# Nanobody design against Escherichia coli ribonuclease P protein

The target was the ribonuclease P protein component from Escherichia coli O6:H1.

Target sequence: MVKLAFPRELRLLTPSQFTFVFQQPQRAGTPQITILGRLNSLGHPRIGLTVAKKNVRRAHERNRIKRLTRESFRLRQHELPAMDFVVVAKKGVADLDNRALSEALEKLWRRHCRLARGP

Starting nanobody, numbered sequentially along the chain: EVQLVESGGGLVQPGRSLTLSCAASGFTDSPDFMGWYRQAPGKQRELVAAIFDTIIYYADSVKGRFTISRDNAKNSIYLQMNSLRPEDTALYYCAAMAFTETDDGEYWGQGTQVTVSS

Modelled complex:
């Protein structure tokens, strides 16, 4: 059975881990969400999240977006390339219900898989 | 349209301080990432300090000496540079990354020179 846990090694935890991605990002997005990615040398993906208060005012909505995003990543962790990902929530993301948000994230994960294979 | 304008550079002696300023204009909403890069002659550009959301980054070479701060109302960032050393001599660039529909992209200033010399 393949494990779908979300341990600390799958998370971006330090400022330098986030800025690593921001310096040379592979980019995929919708009007509500951008996912930045950069190849790592770890053999597995990692994820960090930014859900700024200026984009999502209510704390419970920020927590919902974070939870659904982490869940989407966790379920796909063995299909994703060995990249560090930063998810940037934008204005309007809180207007997406759980299904719409999950579908948007799945589309973006597939796009990153295609982009990582190259032209 | 979108502009980043650095100021505050100059010639100073080792051990002294400078404050750099970067004013951002033309954004429809505040940028998500703002930071300071520097480039010494013959060297690659390096990220010195940055702010994005609640995360603050410093390069190891400047930790404890440099402090980045942000005024969201003016879309401005500042770099307080204390205990300056000759190796801090570089052209300092302000940079921003935005993810709004109208301002999506990377933006760079023209740079301000900092020279630390006796």
């Amino acid at each position: 059975m393949v494990k779908l846990a979300f341990p600390r090694e799958l998370r971006l935890l330090t400022p330098s881990q986030f800025t690593f991605v921001f310096q040379q990002p592979q980019r995929a997005g919708t009007p509500q969400i951008t996912i930045l990615g950069r190849l790592n040398s770890l053999g597995h993906p990692r994820i960090g999240l930014t859900v700024a208060k200026k984009n999502v005012r209510r704390a419970h909505e920020r927590n919902r977006i974070k939870r659904l995003t982490r869940e989407s990543f966790r379920l796909r962790q063995h299909e994703l390339p060995a990249m560090d990902f930063v998810v940037v929530a934008k204005k309007g993301v809180a207007d997406l219900d759980n299904r719409a948000l999950s579908e948007a994230l799945e589309k973006l994960w597939r796009r990153h898989c295609r982009l990582a294979r190259g032209p | 349209e979108v502009q980043l304008v650095e100021s505050g550079g100059g010639l100073v002696q080792p051990g002294r301080s400078l404050t750099l300023s970067c004013a951002a204009s033309g954004f429809t909403d505040s940028p998500d990432f703002m930071g300071w890069y520097r480039q010494a002659p013959g060297k690659q550009r390096e990220l010195v300090a940055a702010i994005f959301d609640t995360i603050i980054y410093y390069a190891d070479s400047v930790k404890g000496r440099f402090t980045i701060s942000r005024d969201n109302a003016k879309n401005s960032i500042y770099l307080q540079m204390n205990s300056l050393r000759p190796e801090d001599t570089a052209l300092y660039y302000c940079a921003a990354m935005a993810f709004t529909e109208t301002d999506d992209g990377e933006y760079w200033g023209q740079g301000t020179q900092v020279t630390v010399s006796s």

All structures were computed models, and the binding outcomes were predicted from them, not measured.

## CDR3 and target Arg27

The first candidate put glutamate in place of the binder's Asp104, a CDR3 residue that formed a salt bridge with target Arg27. Its predicted association with the target was on par with that of the starting design, which remained the incumbent. Glu104 kept the salt bridge and also lay against Arg27, suggesting that either acidic side chain could serve.

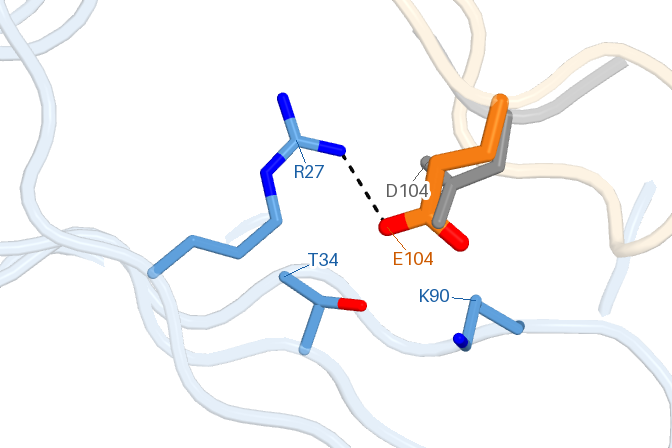
Glutamate (new, orange) in place of Asp104 (old, gray), with target Arg27, Thr34 and Lys90 in blue. Only one of the repeated predictions is pictured each time, with dashes for its possible hydrogen bonds; only those that persist from model to model count as bonds in the text.

The next swap placed methionine at the same position, replacing the Asp104 that paired with target Arg27. Computed affinity came out far behind the incumbent's. No reliable binding pose emerged, so the methionine's contacts were unknown, but loss of the negative charge was a plausible cause.

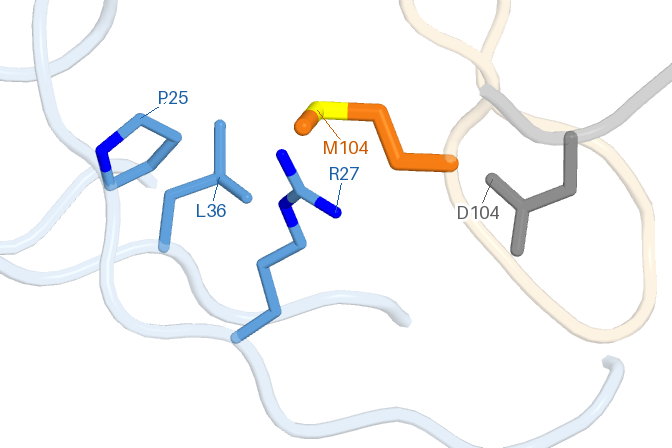
Methionine in place of Asp104, with target Pro25, Arg27 and Leu36.

## The CDR loops across the target's helix and strands

One candidate combined isoleucine in place of Tyr57 in CDR2 with aspartate in place of Glu106 in CDR3. Tyr57 had rested on the target's helical Pro15, Ser16 and Thr19, while Glu106 only grazed target Phe22 and Pro25. Incorporating both swaps was predicted to reduce affinity slightly. Ile57 touched target Thr19 and Phe22 but left Pro15 and Ser16, Asp106 formed a salt bridge with target Arg27, and the binder's framework gained hydrogen bonds to the helix. These gains did not explain the small decline, and neither swap could be blamed alone.

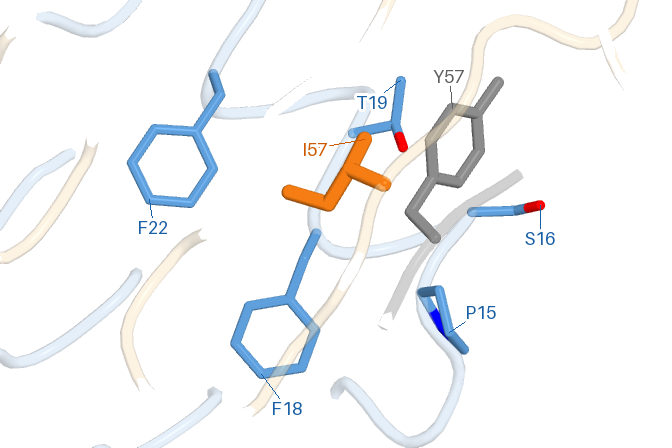
Isoleucine in place of Tyr57, with target Pro15, Ser16, Thr19 and Phe22.

Another carried asparagine in place of Asp32 in CDR1 and serine in place of Thr102 in CDR3. Asp32 had formed a salt bridge with target Lys54, whereas Thr102 had no stable contact. With these swaps, the binder's modelled engagement was impaired. Asn32 only brushed target Lys54, Asn55 and Val88, Ser102 found no partner, and several CDR2 contacts shifted. The lost charge pair was the likeliest reason, although the swaps were not tested separately.

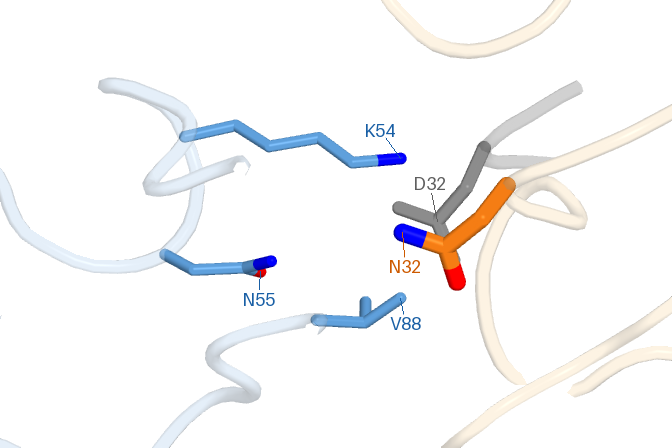
Asparagine in place of Asp32, with target Lys54, Asn55 and Val88.

Tyrosine in place of Phe99 altered a CDR3 ring that sat among target Phe22, Arg27, Thr34, Leu36 and Val88. Predicted binding suffered badly. The variant could not be placed on the target with confidence. The added hydroxyl may have been hard to accommodate on this largely nonpolar patch, since burying a polar group without a hydrogen-bond partner is costly.

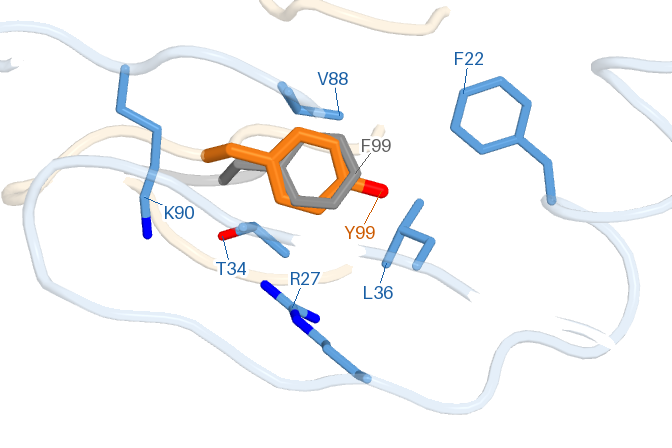
Tyrosine in place of Phe99, with target Phe22, Arg27, Thr34, Leu36 and Val88.

Phenylalanine in place of Gly105 added a ring where CDR3 had only skimmed target Arg27. Given this swap, the variant was expected to fall far short of the incumbent. Phe105 made no lasting target contact, while in CDR1 the salt bridges from Asp29 to target Lys91 and from Asp32 to target Lys54 disappeared. The harm therefore seemed indirect, perhaps a change in how this particular binder sat.

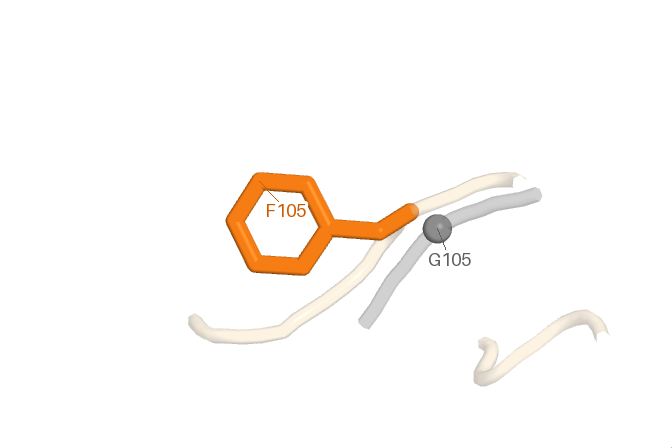
Phenylalanine in place of Gly105, with no target residue near enough to draw.

Tyrosine in place of Asp104 exchanged the binder's salt-bridge partner for target Arg27 for a neutral aromatic residue. The modelled association was strongly disfavored relative to the incumbent. As with methionine, no dependable pose was found, which again pointed to a need for an acid here.

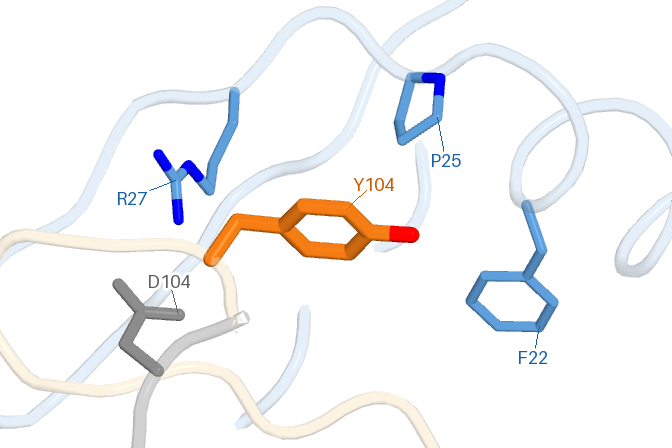
Tyrosine in place of Asp104, with the old binder laid onto the new pose near target Phe22, Pro25 and Arg27.

Arginine in place of Glu101 reversed the charge of a CDR3 residue that had no stable target contact. Predicted affinity came out far ahead, and this candidate became the incumbent. Arg101 lay against target Pro31, and the binder's Glu106 gained a salt bridge with target Arg27 as Phe99 lost its contact with that residue. The benefit may have come from removing the glutamate and letting the loop resettle, more than from the arginine's own contact.

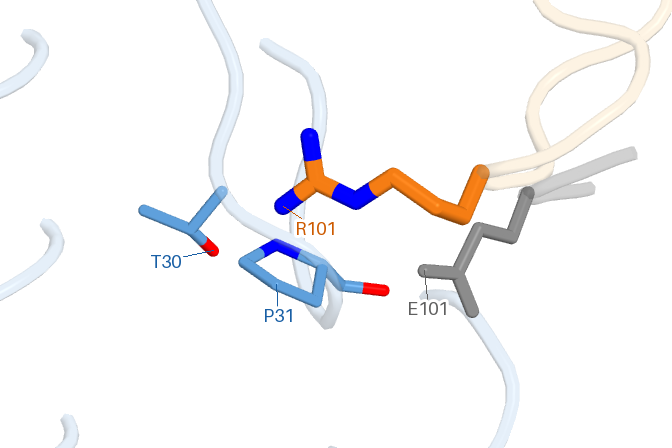
Arginine in place of Glu101, with target Thr30 and Pro31.

## CDR2 and the surface around target Phe22

With Arg101 carried forward, the next candidate had leucine in place of Tyr57 and tyrosine in place of Gly105. Tyr57 had covered target Pro15, Ser16 and Thr19, and Gly105 had scarcely reached target Arg27. Incorporating the pair was predicted to boost affinity, and both swaps joined the incumbent.

Leu57 spanned target Pro15, Thr19 and Phe22. In the binder's framework, Tyr37 gained a hydrogen bond to the backbone of target Phe22, while Leu47 met that residue and made a backbone hydrogen bond to target Gln23. Tyr105 had no persistent contact, and Arg101 left target Pro31. The smaller leucine plausibly let the framework settle against the helix, though this candidate alone could not apportion credit. The contacts did not explain why tyrosine was tolerated at position 105 when phenylalanine earlier was not.

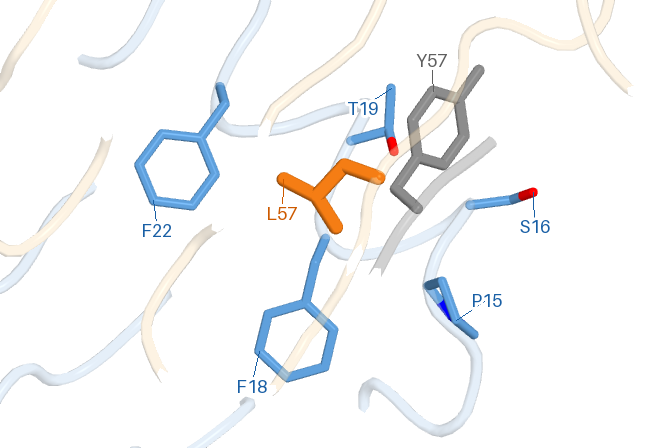
Leucine in place of Tyr57, with target Pro15, Ser16, Phe18, Thr19 and Phe22.

Tyrosine in place of Leu57 then restored the original residue where leucine had touched target Pro15, Thr19 and Phe22, leaving the binder's Tyr105 unchanged. With this swap, engagement was expected to be impaired. Tyr57 returned to target Pro15, Ser16 and Thr19, and the newly gained contacts of framework Tyr37 and Leu47 vanished. This comparison isolated position 57 and supported the inference that leucine allowed a closer fit to the helix.

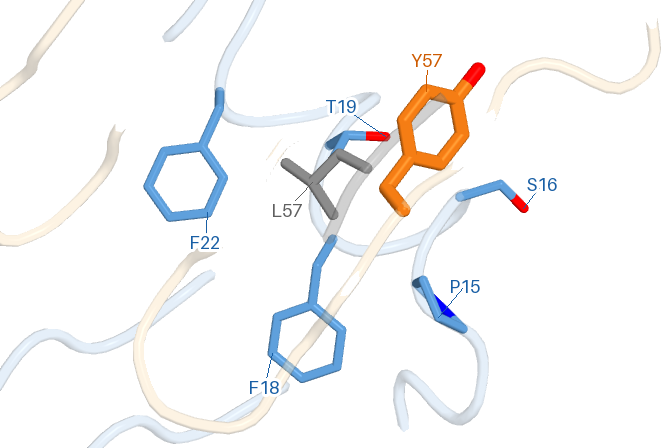
Tyrosine in place of Leu57, with target Pro15, Ser16, Phe18, Thr19 and Phe22.

Valine in place of Phe52 shortened a CDR2 side chain that had reached from the target's helical Phe22 to Thr50, Val86 and Val88 on its strands. Computed binding suffered greatly. Val52 kept only the contact with Phe22, and new hydrogen bonds elsewhere did not compensate. Valine was hydrophobic too, but apparently too small to bridge helix and strands.

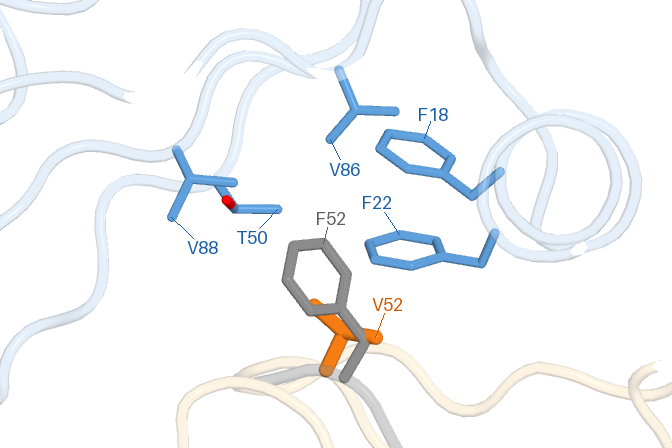
Valine in place of Phe52, with target Phe22, Thr50, Val86 and Val88.

## CDR3 near target Thr34 and Lys90

A double swap in CDR3 put serine in place of Met97 and glutamine in place of Asp104. Met97 had leaned on target Phe22. In this incumbent, Asp104 lay against target Thr34, hydrogen-bonded to it and formed a salt bridge with target Lys90. Given both swaps, the variant was expected to fall far short of the incumbent. Ser97 merely grazed target Arg27, Gln104 held no contact, and neighboring loop contacts rearranged. Lost nonpolar packing and lost charge could each have contributed.

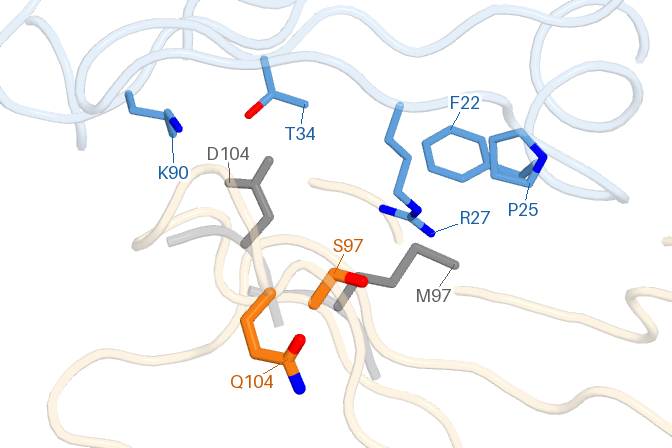
Serine in place of Met97 and glutamine in place of Asp104, with target Phe22, Arg27, Thr34 and Lys90.

Tyrosine in place of Asp104 was tried again, now with the aspartate engaging target Thr34 and Lys90. The predicted association was heavily disfavored relative to the incumbent. Tyr104 rested on target Arg27 instead, and the binder's Leu47 and Ile55 lost contacts with the helix. Packing by a ring seemed a poor substitute for an acid among these basic target residues.

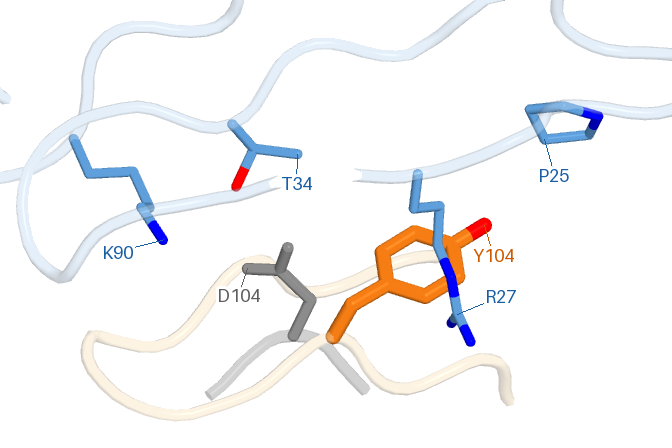
Tyrosine in place of Asp104, with target Pro25, Arg27, Thr34 and Lys90.

Glycine in place of Asp103 removed a CDR3 side chain that had no consistent partner on the target. Modelled affinity came out slightly ahead, making this candidate the incumbent. Gly103 had no partner either, so the contacts did not explain the gain, though added loop flexibility was one possibility.

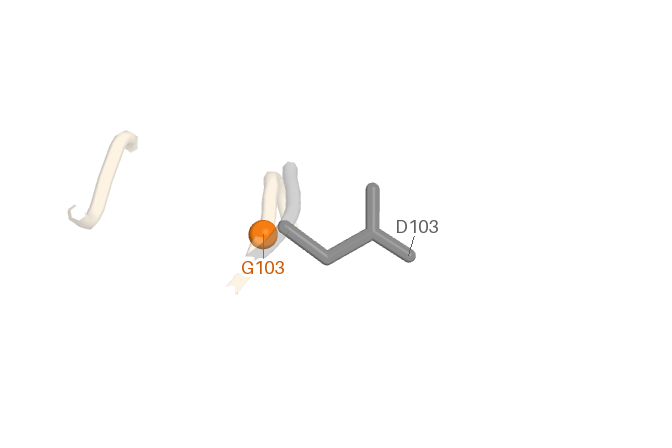
Glycine in place of Asp103, with no target residue near enough to draw.

Asparagine in place of Arg101 changed a binder residue that by now only brushed target Pro31 and Lys90. Incorporating it was predicted to leave affinity about the same, and the incumbent stayed. Asn101 made similarly faint contact with target Pro31, Lys90 and Lys91. A positive charge thus seemed unnecessary here, consistent with the earlier gain having come from removing glutamate.

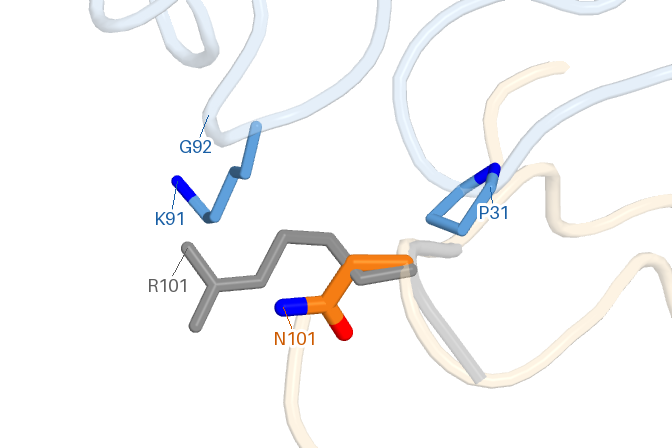
Asparagine in place of Arg101, with target Pro31, Lys91 and Gly92.

## The whole interface

The best design carried leucine in place of Tyr57, arginine in place of Glu101, glycine in place of Asp103 and tyrosine in place of Gly105. It was predicted to bind far better than the starting nanobody, through a confidently modelled interface.

Final sequence: EVQLVESGGGLVQPGRSLTLSCAASGFTDSPDFMGWYRQAPGKQRELVAAIFDTIILYADSVKGRFTISRDNAKNSIYLQMNSLRPEDTALYYCAAMAFTRTGDYEYWGQGTQVTVSS

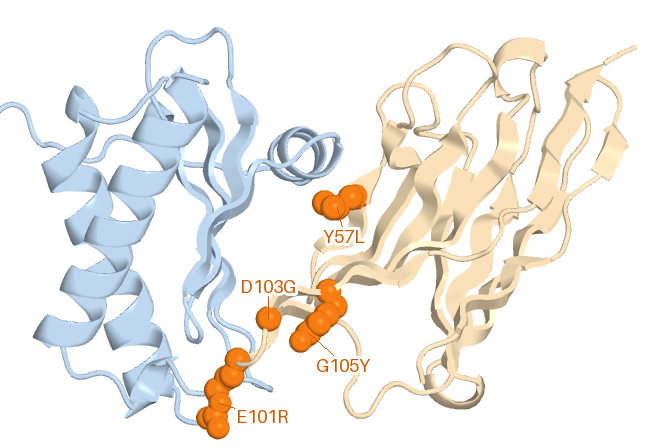
The whole final complex, with the target pale blue, the binder pale orange and the side chains that differ from the start as orange spheres.

The predictions favored a binder that covered target Phe22 and the adjoining strands with nonpolar side chains. That meant phenylalanine at binder positions 52 and 99, with Phe33 and Met97 also resting on target Phe22. Leucine was preferred to tyrosine at binder position 57, where it accompanied additional contacts from framework Tyr37 and Leu47 to the target helix.

Around this core, the models favored acids that had a basic partner: binder Asp32 with target Lys54, Glu106 with target Arg27, and above all an acid at position 104 with target Arg27 or Lys90. The unpaired acids at binder positions 101 and 103 were better replaced, by arginine or asparagine at 101 and, marginally, by glycine at 103. The clearest things to avoid, as predicted, were a neutral residue at 104, a small side chain at 52 and a hydroxyl on the ring at 99.